Student: The target is a tyrosine-type recombinase/integrase from Lactobacillaceae.

Target sequence: MSNMNAVIKKQENGTWAFRASLKFDPKTGKRIQRRRSGFRTKAEAKDAYYKLLATDFKTLRQKEEHLVNFEDFVENTFKPWYKTQVKIQTFDDRSRLMKRYFKEFWNMKITAFDSLTVQKWQNSLLEGHSALYARRIFMTLSMVLQRAVTLEVIPKNPARIVGNIKAYQPEIDFWTKEEFEKVIAAASVDSFPDHFTFVCVWISFMTGLRSGEAKALQWEDLDWDNHTITVNKTVIRKGIDKFFFSTPKTKSGYRTLSLDQQTMDILLAWYEDQRIMNKSSFILSMDGLPLAQSSLAKMVDSAAEKAHVHRITVHALRHSHASLLIHMGENPLRIKERLGHADVRTTLGIYGHLYPNSNVEIAERLGNLIMAPQNVK

Starting binder: LDPFRVRNFTEPEEFRAWRAELRRALDALERAGSPDYPRAARLFRPAVYASLVRLIQVQIREAARQ

Computed backbone of the complex, before any changes:
Amino acid sequence: MSNMNAVIKKQENGTWAFRASLKFDPKTGKRIQRRRSGFRTKAEAKDAYYKLLATDFKTLRQKEEHLVNFEDFVENTFKPWYKTQVKIQTFDDRSRLMKRYFKEFWNMKITAFDSLTVQKWQNSLLEGHSALYARRIFMTLSMVLQRAVTLEVIPKNPARIVGNIKAYQPEIDFWTKEEFEKVIAAASVDSFPDHFTFVCVWISFMTGLRSGEAKALQWEDLDWDNHTITVNKTVIRKGIDKFFFSTPKTKSGYRTLSLDQQTMDILLAWYEDQRIMNKSSFILSMDGLPLAQSSLAKMVDSAAEKAHVHRITVHALRHSHASLLIHMGENPLRIKERLGHADVRTTLGIYGHLYPNSNVEIAERLGNLIMAPQNVK
Amino acid sequence: LDPFRVRNFTEPEEFRAWRAELRRALDALERAGSPDYPRAARLFRPAVYASLVRLIQVQIREAARQ
């Protein structure tokens, strides 16, 4: 097989053909020979010739073969590893995405993914889904291909070359200042559970804490003299009466927040009520245990219904806090610090669309400042 | 008895002064071993809490008119 020109020959009908001598058949001891014809170009014939020469080594070279089927890689290599890296809920969610959206790839070789194919698929996701959901689907493919890079199955990740979808998030849900004010105006104050509901909603909105951070707050974290609260942990419920603390994943999660006087007055009143009714080291506790996520969700739903405002998730109270800071004109670096983001790009990626885009408003403010340097009326 | 009831305030400083006075009255009952202390203690918390929330609600309505 040293002379390719002798192996691949042009036929009288203008097409190209070859005869390949393969390995010996172990059952017969005879050399396996295959003939292929009808190729339009010599290059196509040559490519088919080399592909065919590799075919019979399939059973002898399976462990060394880098031409991996995408479905086999996902099911037999990626998923078993991924299951050890993430929580079961995350694994199940990602597995459903893969099952739903990777159908067209299941019969592909993993080496067949190139930047053009990936970009076309990315565009098709945008036609059928919101940018945010399409971004999540695309990221799932990128994760699989990145694992293939790490395991040296492919040299580059074509999904990273294409880059992920830029998601503008106009769909983050939150309460405006006016909506929160309606919630406070409608609050019932008649009972200990009503007092607790008011405190949970107020603290969550006014601090912007992650729910795990808020649920973990203890009275020892509150400085009554300096009006501060220290965020240094989250709480995780393991069952009805079991919980443990977890530390922040990054140094930026360790932070001290200043509290306004109204919040301090609310906390003092709550401290005194809790001391008599059911003492706890946790601030957000009615029964001595850390507040459960489902209970907080029910409190937010109840507060929304009473106030005739739209329903939001618990996490959206944090979105509401960030939205209020932006409305106040607070800069992203200060918002980042208060929210406990490691990088201001996280803050801008989530909330950047809430900043006003109007140069007209800026021009009007500049004109008012210069034309009327005093507001003497 | 009568001091330990919900009040309507429009100014935060008035509320804080009243709460401080009410707290001192409660502490005095406790130190004296007064038979009124248990009832006063039960009334103190709802009185202060309800008065504070009403003050905040008044302030919200006042700001909305501006």

Tutor: Every structure and binding effect here is a computed prediction, not a measurement.

Student: What happens with binder edits R to H at position 23 and L to E at position 52? R23 forms a salt bridge with target E272, and L52 rests against target D265 and I266.

Tutor: Predicted affinity decreases sharply, and the binder cannot be placed reliably. A carboxylate beside D265 and loss of the salt bridge could both contribute. The start remains the baseline.

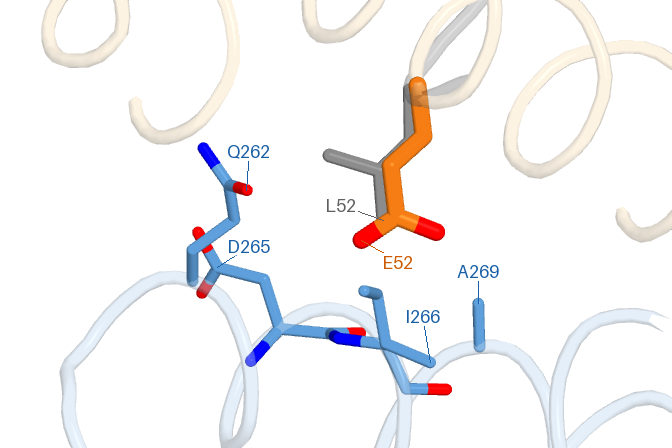
L to E at position 52, with the old side chain gray, the new one orange, and target residues including D265 and I266 blue. Throughout, dashed lines are the polar contacts of just the one model drawn; the text follows the consensus of the predictions, so the two can differ.

Student: How about R to M at position 42 and Y to A at position 49? R42 has no stable partner. Y49 touches target V189, H195 and F198, and hydrogen-bonds to the backbone of D194 and H195.

Tutor: This candidate ranks far better and becomes the baseline. M42 meets target M277, A49 keeps V189 and H195, and binder Q57 gains packing against target I184. Methionine may add a useful nonpolar contact, or alanine may ease crowding, but their contributions cannot be separated.

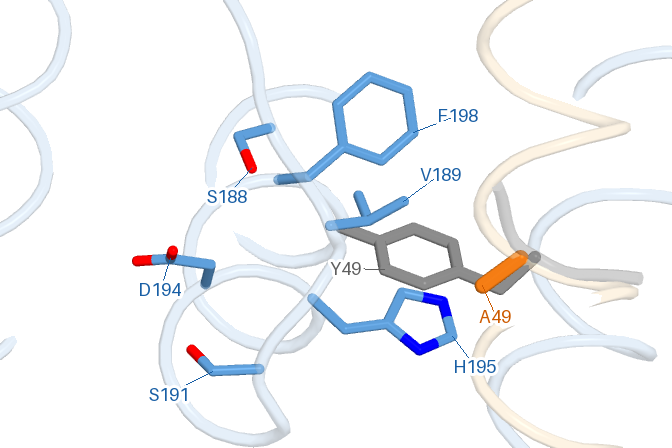
Y to A at position 49, with target V189, H195 and F198.

Student: And A to R at position 25, R to E at position 39 and A to R at position 63? None consistently touches the target.

Tutor: Predicted affinity is about unchanged, so the baseline stays. R25 and E39 remain unengaged, while R63 forms a salt bridge with target E181, perhaps too exposed to water to add much.

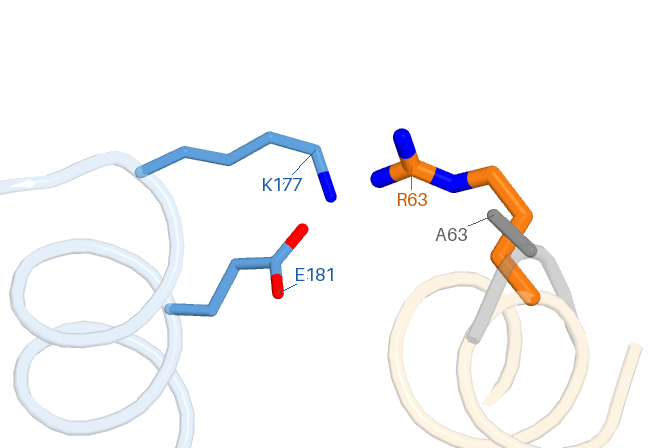
A to R at position 63, with target K177 and E181.

Student: What about R to D at position 16, A to L at position 41 and R to E at position 45? On the target, R16 touches Q261 and pairs with D265, A41 touches I276, and R45 touches F192 and M277 and pairs with D273.

Tutor: The modelled interaction gets much weaker. D16 disengages, L41 keeps I276, and E45 lies against D273 and I276. The likely cost is replacing two salt-bridging arginines with acids on an acidic surface.

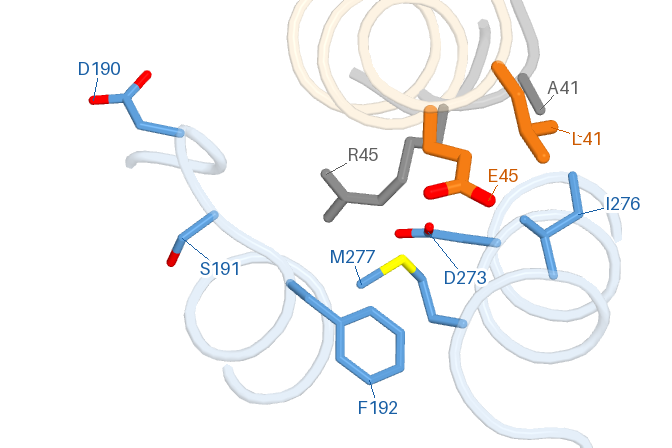
R to E at position 45 and A to L at position 41, with target D273 and I276.

Student: Take R to L at position 19 with A to R at position 63. R19 leans on target L268, and A63 has no regular contact.

Tutor: That comes out far behind in the prediction. L19 keeps L268, and R63 finds no steady partner. Binder V48 gains contact with target A269, and binder Q59 hydrogen-bonds to target Q262, so the contacts don't explain the loss.

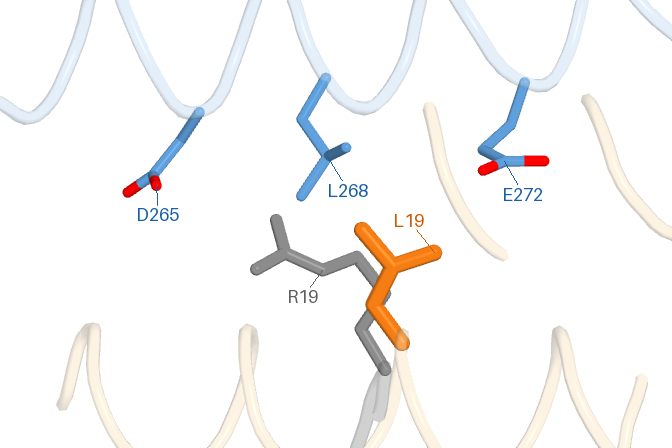
R to L at position 19, with target D265, L268 and E272.

Student: What follows from R to Q at position 16, A to E at position 49 and L to K at position 52? R16 holds target Q261 and D265, A49 meets V189 and H195, and L52 meets D265 and I266.

Tutor: These edits are predicted to destabilize the complex greatly. The binder shifts: Q16 lets go, E49 moves to target L268 and A269, and K52 pairs with D265. Charges probably suit the original nonpolar contacts poorly.

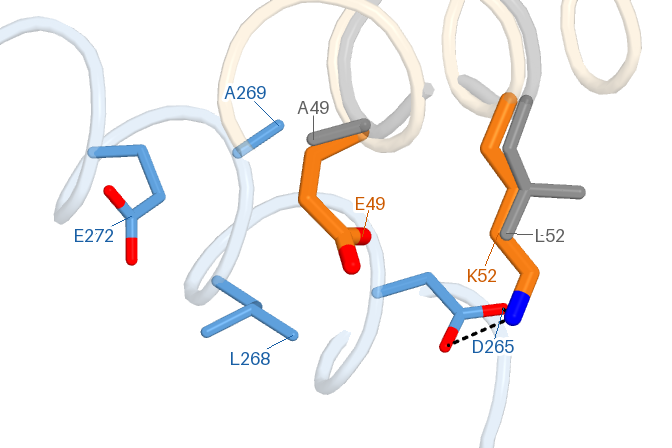
A to E at position 49 and L to K at position 52, with the old binder overlaid on the new pose beside target D265, L268 and A269.

Student: Consider R to K at positions 16 and 45, plus Q to R at position 59. The arginines pair with target D265 and D273, and Q59 grazes target Q262.

Tutor: The candidate ranks far worse. K16 keeps target Q261 but loses its salt bridge, K45 keeps its bridge but loses target F192, and R59 has no lasting contact. Charge alone seems insufficient; arginine's reach and broad hydrogen-bonding tip may matter.

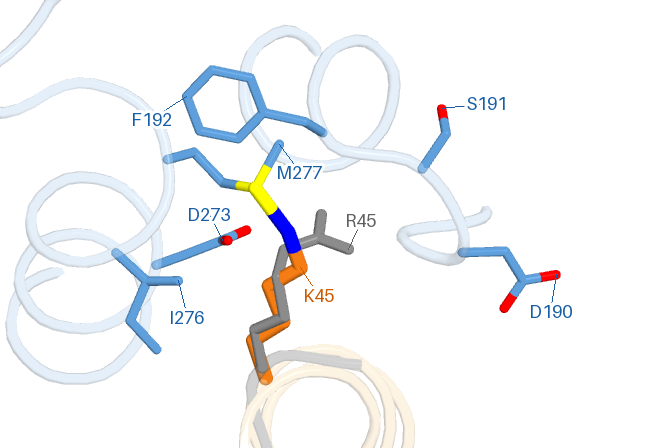
R to K at position 45, with target F192, D273 and M277.

Student: What of R to E at position 45 with A to H at position 49? R45 contacts target F192, D273 and M277, and A49 contacts V189 and H195.

Tutor: Predicted affinity decreases steeply. H49 hydrogen-bonds to target H195 and reaches F198, but E45 loses the salt bridge and sits near target E272. Repulsion between acids plausibly contributes.

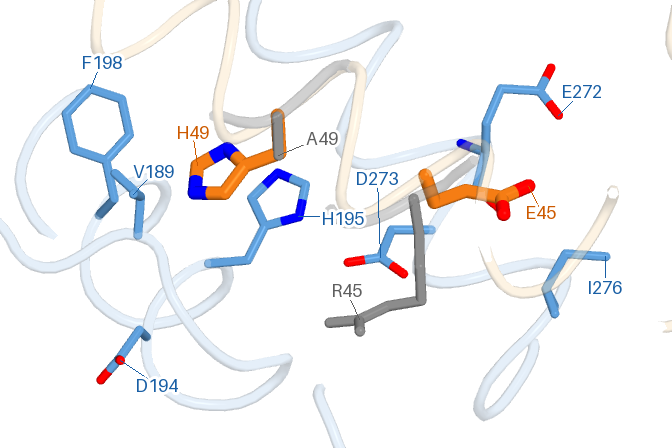
R to E at position 45 and A to H at position 49, with target H195, F198, E272 and D273.

Student: And F to N at position 44 with A to L at position 49? F44 lies against target E272, and A49 against V189 and H195.

Tutor: This falls far behind in the prediction, with no dependable binding arrangement. Losing the aromatic surface or crowding position 49 might be responsible.

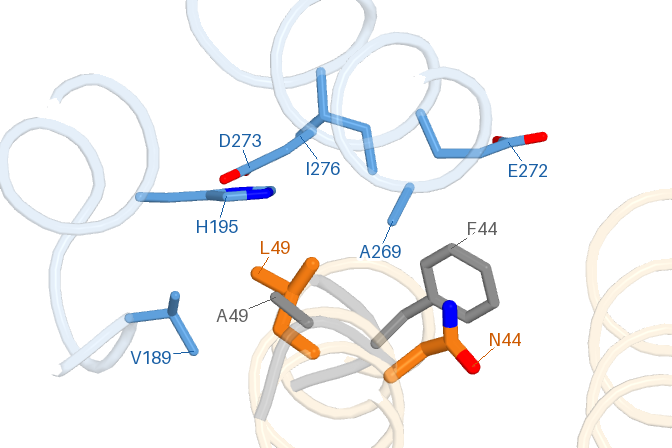
F to N at position 44 and A to L at position 49, with target V189, H195 and E272.

Student: How do R to Y at positions 19 and 23 and L to I at position 52 fare? R19 touches target L268, R23 pairs with E272, and L52 touches D265 and I266.

Tutor: They rank about level with the baseline, which stays. Y19 keeps L268 and hydrogen-bonds to E272, Y23 only skims target E272 and R275, and I52 loses I266. Gains at Y19 and new contacts from binder F15, V48 and Q59 may offset the losses.

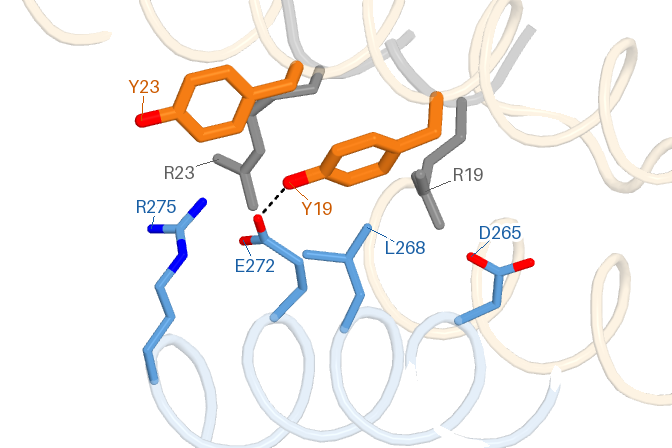
R to Y at positions 19 and 23, with target L268, E272 and R275.

Student: What about R to M at position 19 and A to I at position 41? The old residues touch target L268 and I276, respectively.

Tutor: The modelled interaction gets far weaker. Both contacts persist, and M19 adds target E272, leaving no obvious cause. Lost positive charge or extra bulk at position 41 are possibilities.

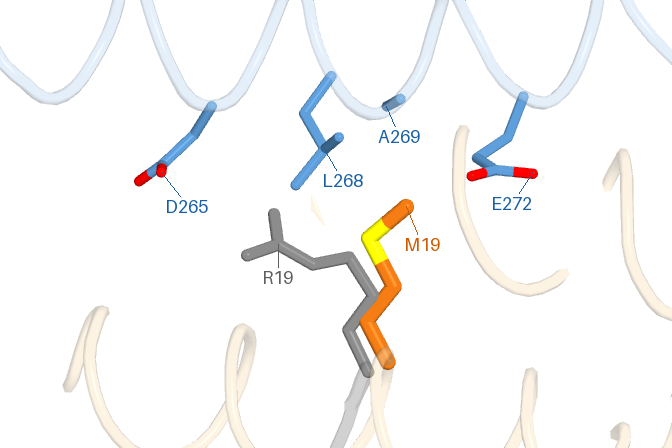
R to M at position 19, with target L268 and E272.

Student: Suppose the edits are R to L at position 19, L to W at position 52 and I to H at position 60. R19 meets target L268, L52 meets D265 and I266, and I60 meets E181 and I184.

Tutor: The candidate ranks much worse, and no trustworthy placement emerges. Tryptophan may be too large here, and histidine may replace isoleucine's nonpolar packing poorly.

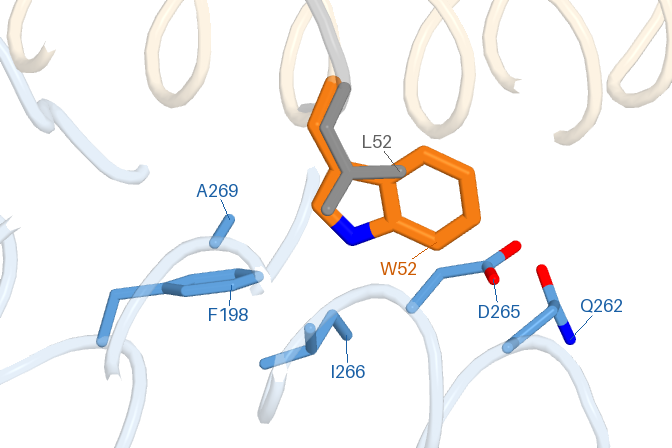
L to W at position 52, with target F198, D265 and I266.

Student: And A to S at position 41 with V to F at position 48? A41 sits against target I276, while V48 just brushes A269.

Tutor: The pair is predicted to destabilize the complex substantially. S41 hardly reaches I276, F48 spreads across target L268, A269 and E272, and binder R16 loses packing against target D265. The ring may wedge the surfaces apart.

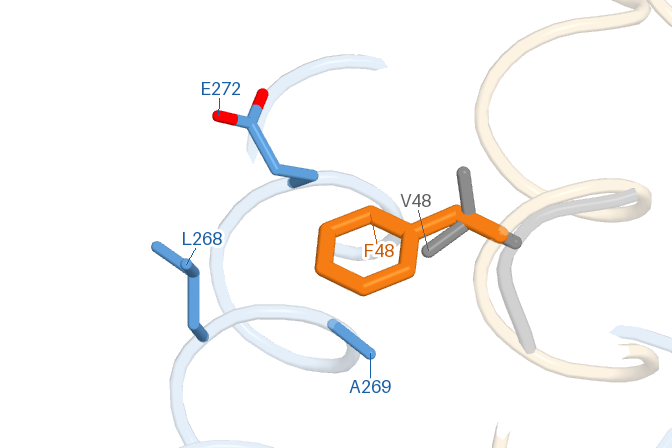
V to F at position 48, with target L268, A269 and E272.

Student: What happens with F to Y at position 15, R to L at position 19 and A to R at position 63? Only R19 has a steady contact, with target L268.

Tutor: Predicted affinity increases, and this becomes the baseline. Y15 grazes target D265 and A269, L19 keeps L268, and R63 brushes target Q262. Binder D27 gains a salt bridge with target R275 and V48 meets A269, though binder Q57 loses packing against target I184. The other two edits together rank far worse on the same baseline, so Y15 makes the difference in this combination. Its light contacts hardly explain that; perhaps it adjusts how the helix sits.

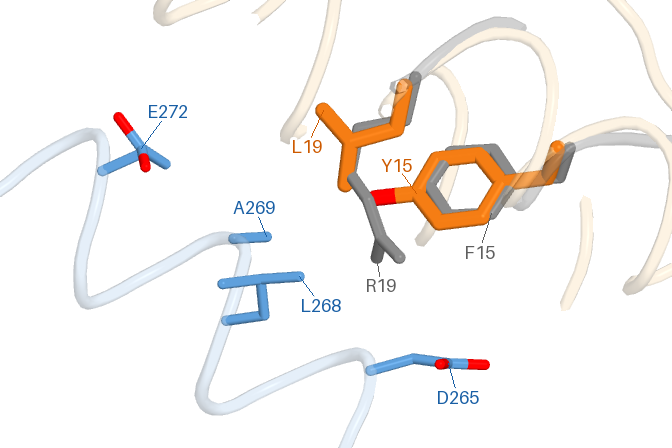
F to Y at position 15 and R to L at position 19, with target D265, L268 and A269.

Student: How about A to L at position 49 and R to Y at position 63? A49 touches target V189 and H195, and R63 skims Q262.

Tutor: That comes out far behind in the prediction. L49 keeps both partners, and Y63 has no steady one. Binder M42 loses target M277, and binder Q57 loses its hydrogen bond to target A187, suggesting that leucine's bulk disturbs the helix's seating.

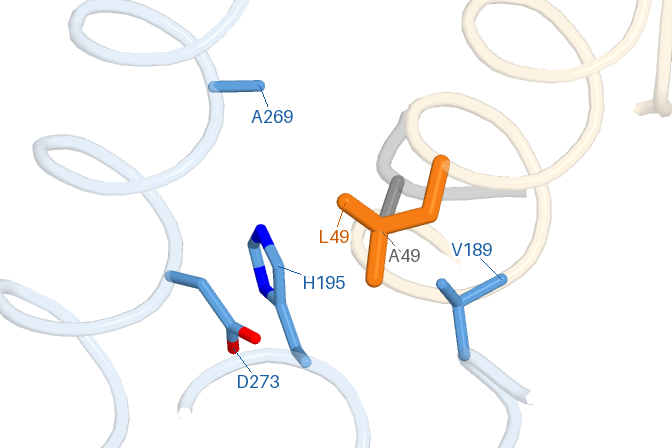
A to L at position 49, with target V189 and H195.

Student: Which design ranks best overall?

Tutor: The one carrying F to Y at position 15, R to L at position 19, R to M at position 42, Y to A at position 49 and A to R at position 63. It ranks far better than the start, with a confidently predicted interface.

Final binder: LDPFRVRNFTEPEEYRAWLAELRRALDALERAGSPDYPRAAMLFRPAVAASLVRLIQVQIRERARQ

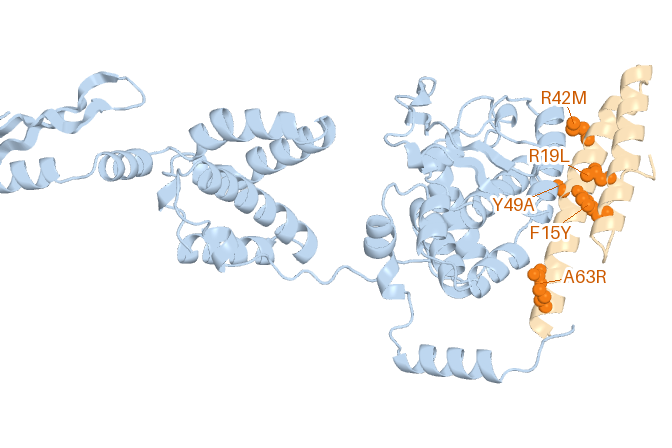
The final complex, with the target pale blue, the binder pale orange and side chains that differ from the start as orange spheres.

Student: What does this target want from a binder?

Tutor: The predictions favor arginines at binder positions 16 and 45, facing target D265 and D273. Binder R23 and D27 add salt bridges to target E272 and R275, though R23 appears replaceable in one combination.

They also favor closely fitted nonpolar side chains: M42 against target M277, A41 and F44 against I276, V48 against A269, a small A49 against V189 and H195, and L52 against I266. Y15 is favored alongside L19 and R63. Binder V53, I56 and I60 extend the packing, and Q57 hydrogen-bonds to the target backbone, though their individual importance is untested.

Since the edits come in groups, blame is tentative, but the predictions disfavor acids at positions 16 and 45, charges or tryptophan at 52, and extra bulk at 41, 48 and 49, even where it brings new contacts.